The binder covers a broad surface of its target, a DUF3786 domain-containing protein from Gammaproteobacteria. The site takes in several strands, a neighbouring helical stretch and loops that mix charged and aromatic side chains.

Target sequence: MIEPNYIEIGTKEFSFTILNINPQKNLLPLTININGLSFGTLDSPTYMPSFIGDLKALVQGPFHKNYNLTIENFLENLCINQELIEHYRLTLEETFDDFSKIGVRNQESIFFLFKLHKNPFFIYPNLSEEIIYAEHVPINSVESALSELIKYVATLP

The starting design is a 63-residue minibinder with a short strand and two helices.

Starting sequence: LKFRHVPVSDLDPERDAPLLDFVRREEREQERRYLERIARTAREYGPGAAAVLVRAYERVLGR

A model of the two together, with the target as the first chain:
Amino acid sequence: MIEPNYIEIGTKEFSFTILNINPQKNLLPLTININGLSFGTLDSPTYMPSFIGDLKALVQGPFHKNYNLTIENFLENLCINQELIEHYRLTLEETFDDFSKIGVRNQESIFFLFKLHKNPFFIYPNLSEEIIYAEHVPINSVESALSELIKYVATLP
Amino acid sequence: LKFRHVPVSDLDPERDAPLLDFVRREEREQERRYLERIARTAREYGPGAAAVLVRAYERVLGR
Repeated sequence: MIEPNYIEIGTKEFSFTILNINPQKNLLPLTININGLSFGTLDSPTYMPSFIGDLKALVQGPFHKNYNLTIENFLENLCINQELIEHYRLTLEETFDDFSKIGVRNQESIFFLFKLHKNPFFIYPNLSEEIIYAEHVPINSVESALSELIKYVATLP
Repeated sequence: LKFRHVPVSDLDPERDAPLLDFVRREEREQERRYLERIARTAREYGPGAAAVLVRAYERVLGR
């Protein structure tokens, strides 16, 4: 029986999958799961301070906050407005560079846009290059998952 | 909540140009950064480490 060690942190709506083989606090292979879709790759370690920092900014910081964007108007307002797109661009970390990424927090939810690039470096068998993925989750789901991730990372050498 | 996936083919190339241009720009920057990472890795850690990255980037370098 040959199964990799995987850890899941978070909930059904928003979670992290971590490859738990010789884990180090600063360098972990990690993906994000949003409503059943996985983004990122376990084939290269993620630099955790950058990843955690960008997620904290999304969940708690003022830069990604916009209470005027709703589920009904989000795509229409973003698709035609270069300034909003640039403002709400997410970096996360280098291991997510196969994706164009946007994140916004309104009063209730965090909205994610992910687009898998043409000619990606890693393989994403469950994603299509022909789809812009738009998912939203409660703020509390992301907050609690991030808090648990930070606690897990703190236990590592 | 009805925030849903959008096929790229459903976007209007004129009206939705800002989003499409953003994705194209990100794709160009991704390719440049990954090629630079390979060169940097070969320089700093030797050809064996760079070969691991090259296999991961094979699609990009094969063009």

Every structure and outcome here comes from computation, with nothing measured. Each mutant is built on the best design so far, called the baseline, and only mutants that improve on it are carried forward.

## R59H on the second helix

Is R59H predicted to improve on the baseline? No, the two are roughly equal. Neither arginine nor histidine makes steady contact with the target from this position, so shortening the side chain and giving up most of its charge probably matters little to the interface.

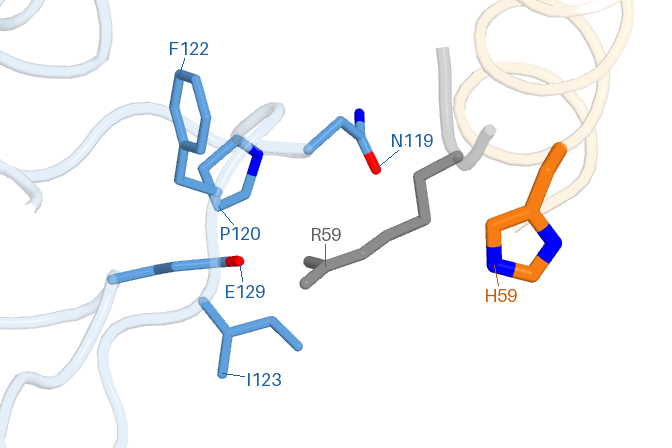
R59H, with the old side chain in gray, the new one in orange and target residues, including N119, P120 and F122, in blue. Throughout, dashed lines are the polar contacts of just the one model drawn; the description keeps to bonds found in a majority of the models.

## F3Y/R59K at opposite ends

Is F3Y/R59K positive, negative or null for predicted affinity? Null, most likely. Binder F3, in the opening loop, nestles among target residues including I71, F74, F111 and L113, whereas the more polar tyrosine only grazes target L75. Binder R4 may compensate, gaining a backbone hydrogen bond to target A134 and a salt bridge to target E135. Binder position 59 stays out of contact.

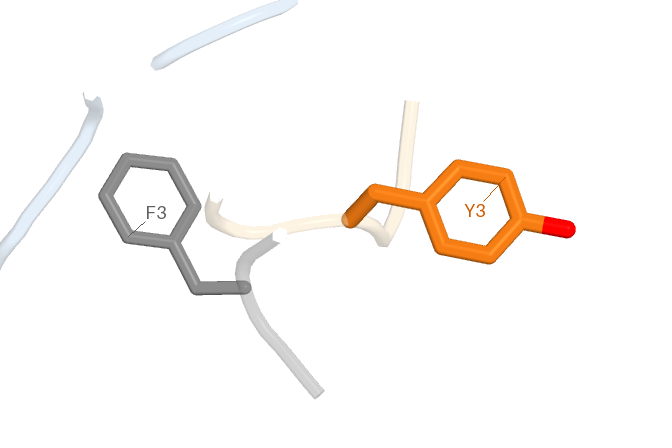
F3Y, with the old binder laid onto the new pose.

## F22W on the first helix

Does F22W compromise recognition of the target? No, predicted recognition is unaffected. Both rings rest against target I85, S100 and I102, and tryptophan exchanges target R89 for K101. The patch seems to accept a larger aromatic without rewarding it.

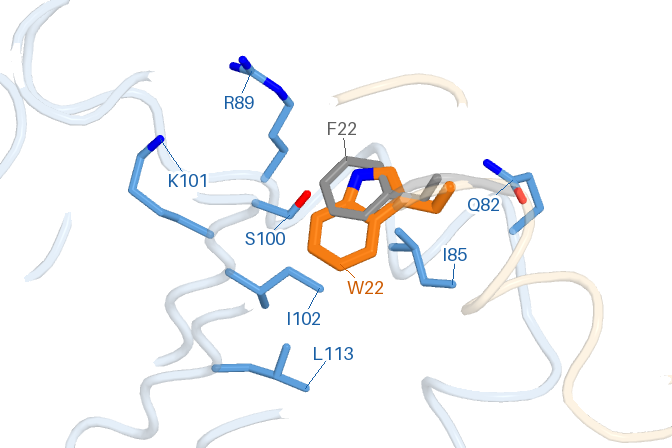
F22W among target I85, R89, S100, K101 and I102.

## E27D/Q30N in mid-helix

Could E27D/Q30N weaken the interaction? Yes, it is predicted to. Each side chain keeps its functional group but loses a carbon. Binder D27 retains the salt bridge to target K115, while binder N30 still hydrogen-bonds to target D98 but loses the bond to target H117 and the packing against target D97. Shorter reach is a plausible cause, though neither mutation is tested alone.

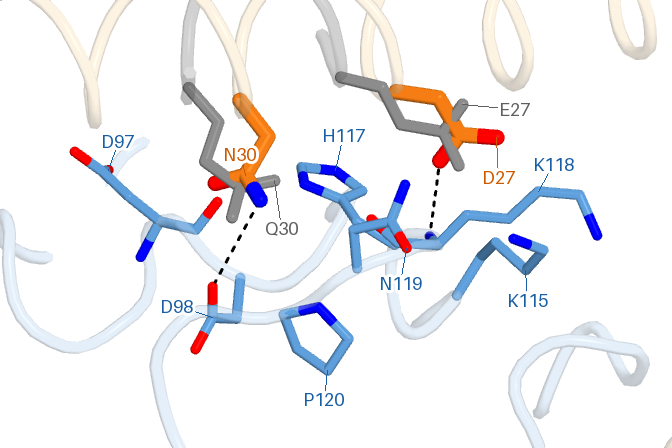
E27D/Q30N beside target D97, D98, K115, H117 and K118.

## Y45R late in the first helix

Does Y45R help, hurt or make no difference? It helps predicted binding and joins the baseline. The tyrosine has no steady partner, while the long, flexible arginine reaches target L27. Binder R37 also gains a salt bridge to target E94 and packing against target T95, so part of the benefit may be indirect.

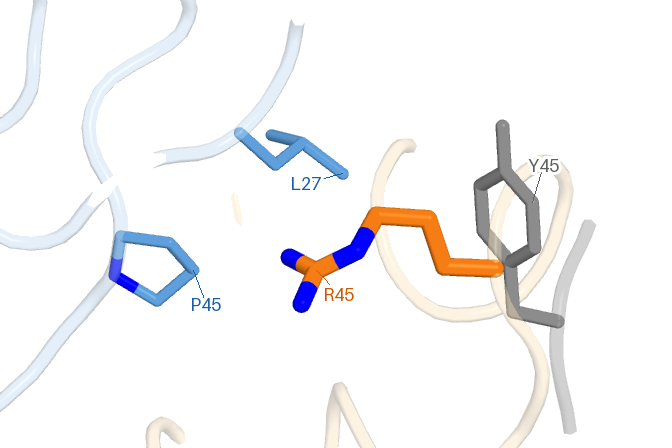
Y45R near target L27 and P45, with the old binder laid onto the new pose.

## F3L/V6P around the strand

How does F3L/V6P compare with the baseline in predicted affinity? It falls short. Leucine leaves the phenylalanine's pocket for target C79 and I132. Proline loses the backbone hydrogen bond between binder V6 and target I132, and binder H5 lets go of target Y133 and its hydrogen bond to target E135. Proline has no backbone NH to donate, so disrupted strand pairing is a reasonable suspect, although the leucine may contribute.

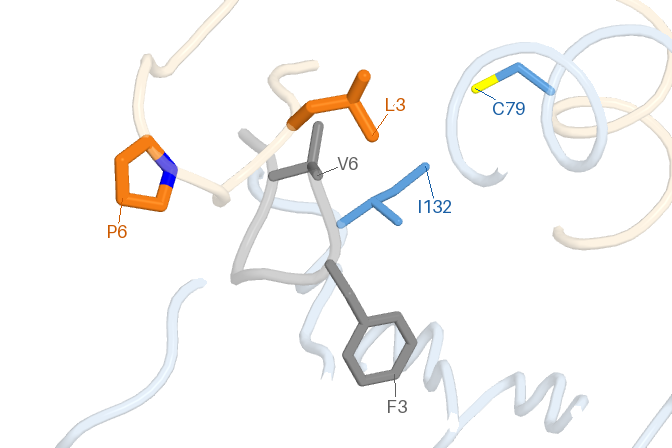
F3L/V6P with target C79 and I132, the old binder overlaid on the new pose.

## Y34F beside an aromatic loop

Is Y34F predicted to be an improvement? Yes, and it is carried forward with Y45R. Both rings lie against target F121 and F122, so the contacts do not explain the gain. Removing the polar hydroxyl may simply suit these hydrophobic neighbours.

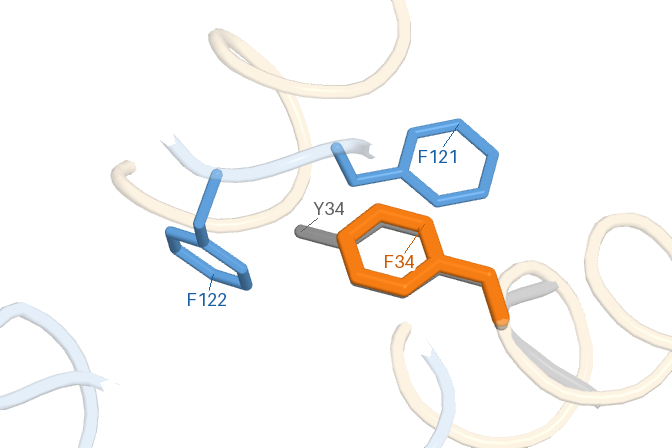
Y34F against target F121 and F122.

## R25V on the first helix

Is R25V positive, negative or null for modelled affinity? Most likely null. Valine gives up the salt bridge to target E86, but also removes a positive charge from beside target R89. The lost attraction and relieved repulsion may roughly cancel.

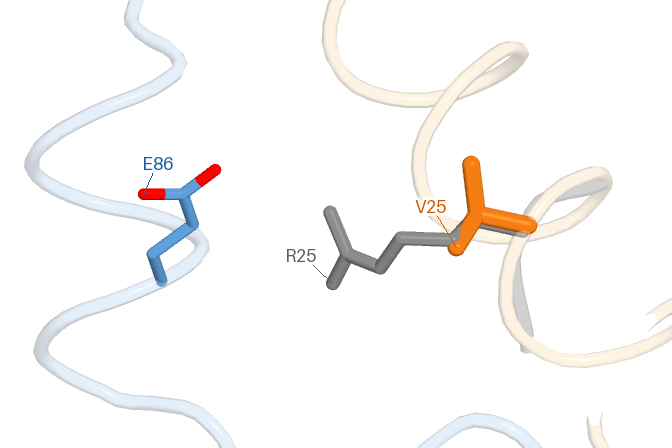
R25V next to target E86.

## F34W at the aromatic loop

Does F34W compromise recognition? Yes, predicted recognition suffers. Tryptophan still touches target F121 and F122, leaving no lost contact to blame. Since phenylalanine also beats tyrosine, this spot appears to prefer a compact ring with no polar group.

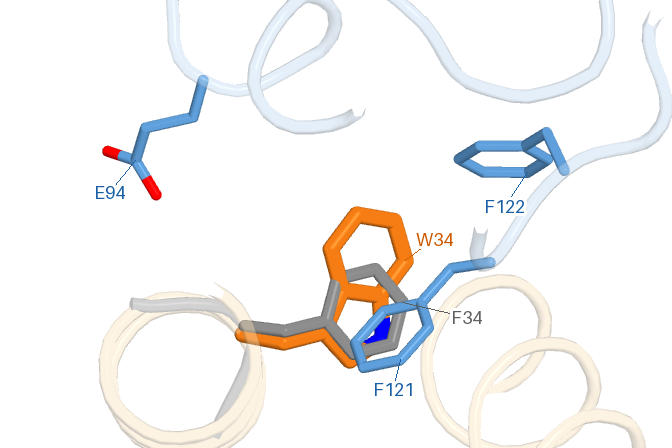
F34W with target E94, F121 and F122.

## R37E, a charge reversal

Could R37E weaken the interaction? Yes, the predicted loss is large. Binder R37, on the first helix, hydrogen-bonds to target S44, lies against target E94 and T95, and forms a salt bridge with that E94. Glutamate keeps none of this, and the acidic target loop probably repels it.

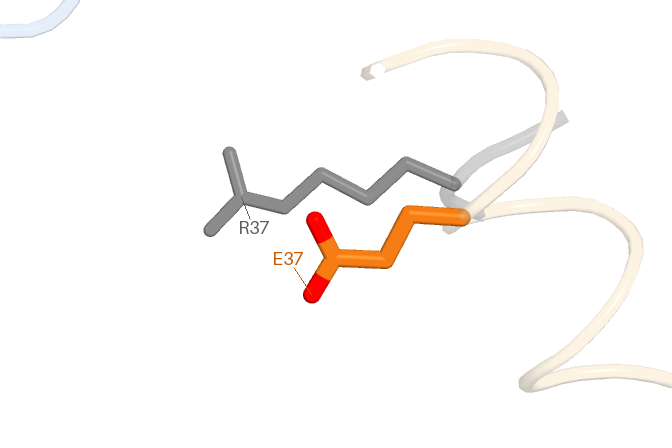
R37E, with the old binder superimposed on the new pose.

## K2N/Q30P in loop and helix

Does K2N/Q30P help, hurt or leave things unchanged? It hurts predicted binding badly. Binder position 2 goes from no steady contact to brushing target I71. At binder position 30, proline keeps contact with target F121 but loses glutamine's hydrogen bonds to target D98 and H117. Proline also tends to distort helices, making it the likelier cause, though the pair is not separated.

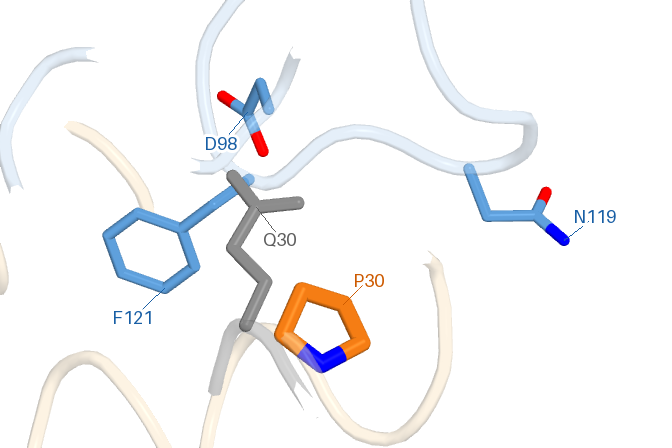
Q30P near target D98, N119 and F121, with the old binder laid onto the new pose.

## V8I just past the strand

How does V8I compare with the baseline in expected affinity? It matches closely. Isoleucine sits against target K115, E130 and I132 just as valine does, and keeps the backbone hydrogen bond to target E130. Its extra carbon finds no new partner.

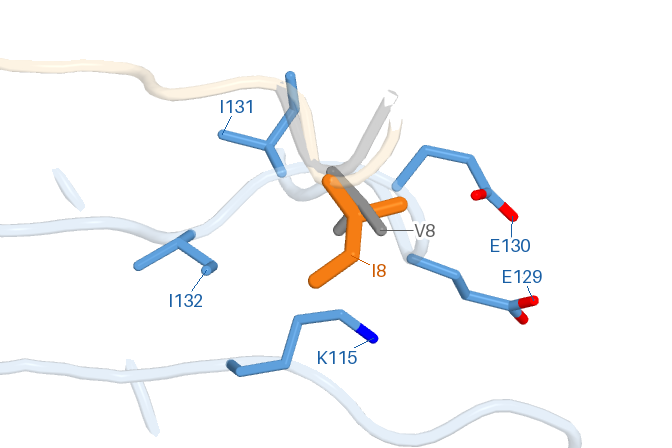
V8I among target K115, E130, I131 and I132.

## R4V just before the strand

Is R4V predicted to improve on the baseline? No, it comes out about level. Arginine only skims target L75, I132 and A134, while valine makes a backbone hydrogen bond to target A134. That bond also appears in mutants that keep the arginine, so it does not seem to need a particular side chain.

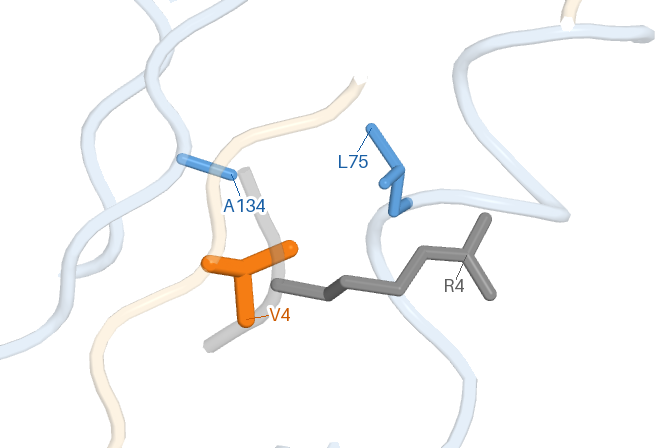
R4V beside target L75 and A134.

## F3K/V52Y at two separate sites

Is F3K/V52Y positive, negative or null for predicted affinity? Positive, most likely, and both mutations enter the baseline. Lysine leaves the phenylalanine's hydrophobic pocket and just grazes target L75, while binder R4 gains the backbone bond to target A134. On the second helix, valine's faint contact with target D43 and F122 gives way to a tyrosine that rests on target S44 and F122 and hydrogen-bonds to the serine. Either site, or both, could supply the gain.

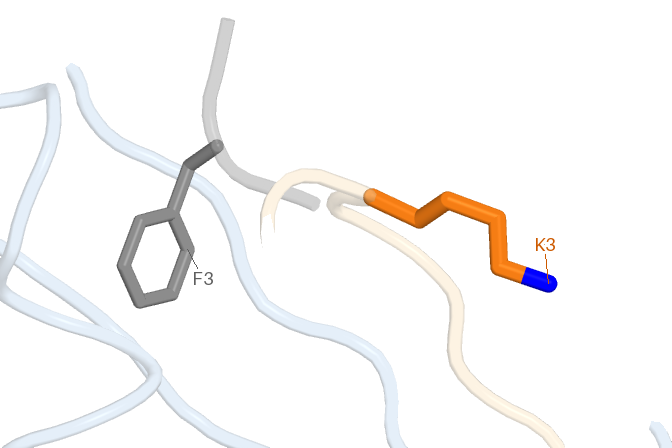
F3K, with the old binder overlaid on the new pose.

## E26N/R40K along the first helix

Does E26N/R40K compromise recognition? No, modelled recognition holds steady. Binder E26 lies against target R89 and S100 and forms a salt bridge with the arginine; asparagine hydrogen-bonds to both instead. Binder K40 preserves the salt bridge to target E94. Both replacements appear to offer adequate polar partners.

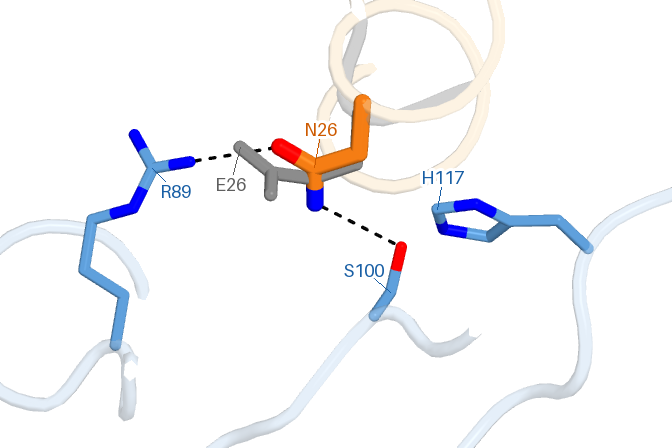
E26N with target R89, S100 and H117.

## Y52P on the second helix

Could Y52P weaken the interaction? Unlikely; it is predicted to stay similar. Proline loses the tyrosine's contacts with target S44 and F122, while binder R37 regains packing against target T95. The contacts do not readily explain this tolerance of a helical proline, but it suggests that the earlier F3K/V52Y gain does not depend on the tyrosine's contacts.

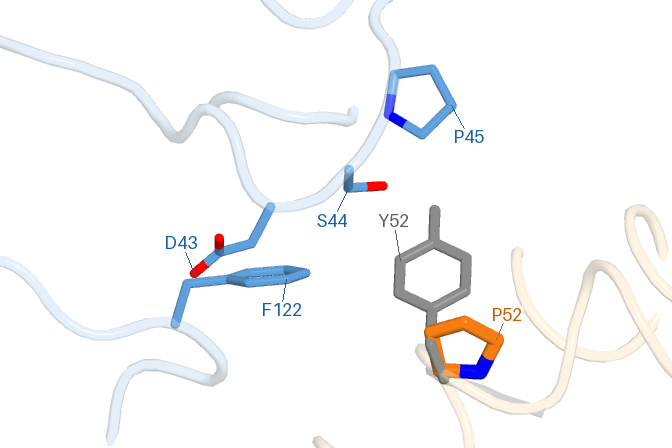
Y52P near target D43, S44, P45 and F122.

## R37E/R40A on neighbouring turns

Does R37E/R40A help, hurt or make no difference? It hurts predicted binding severely. Both arginines form salt bridges to target E94, and neither replacement keeps any steady contact. Binder Q30 also loses its packing against target H117 and F121. R37E alone is very damaging on an earlier baseline, so the added cost of R40A is unclear.

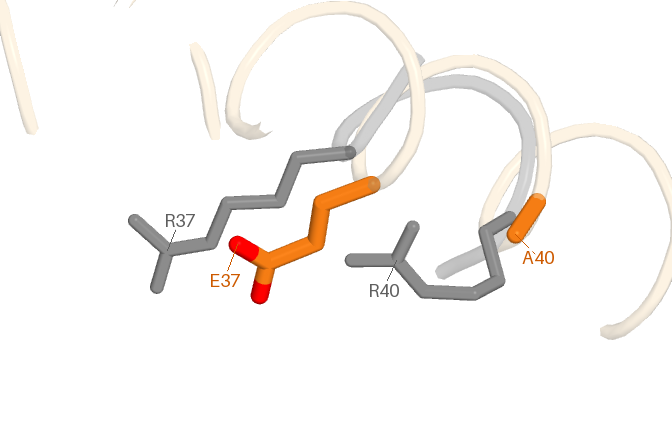
R37E/R40A, with the old binder laid onto the new pose.

## The resulting design

The best design carries F3K/Y34F/Y45R/V52Y. It is predicted to bind far better than the start, and its interface is modelled with confidence.

Final sequence: LKKRHVPVSDLDPERDAPLLDFVRREEREQERRFLERIARTARERGPGAAAYLVRAYERVLGR

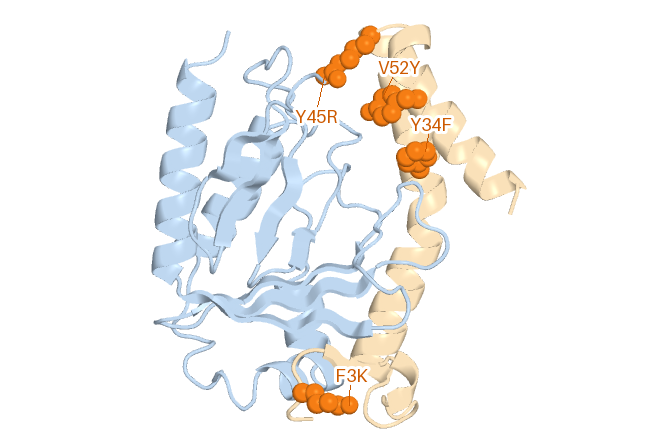
The whole final complex, with the target in pale blue, the binder in pale orange and the side chains that differ from the start as orange spheres.

## What this target wants

The predictions favor a first helix that matches the target's loops. Binder R37 supplies a positive charge for target E94, supported by arginine or lysine at binder position 40. Phenylalanine is preferred at binder position 34, against target F121 and F122. Binder E27 and Q30 do better than their shorter counterparts, taken as a pair, at target K115, D98 and H117. Arginine beats tyrosine at binder position 45, near target L27.

The predictions also favor keeping the strand region paired, with binder V6 and V8 making backbone hydrogen bonds to target I132 and E130. Filling the hydrophobic pocket from binder position 3 appears unnecessary, and binder positions 4, 8, 22, 25, 26, 52 and 59 tolerate the replacements tried.

The changes to avoid, by these predictions, are a negative charge at binder position 37 and a bulkier or more polar ring at 34. Proline at binder position 6 or 30 also looks risky, although each is seen only alongside another mutation.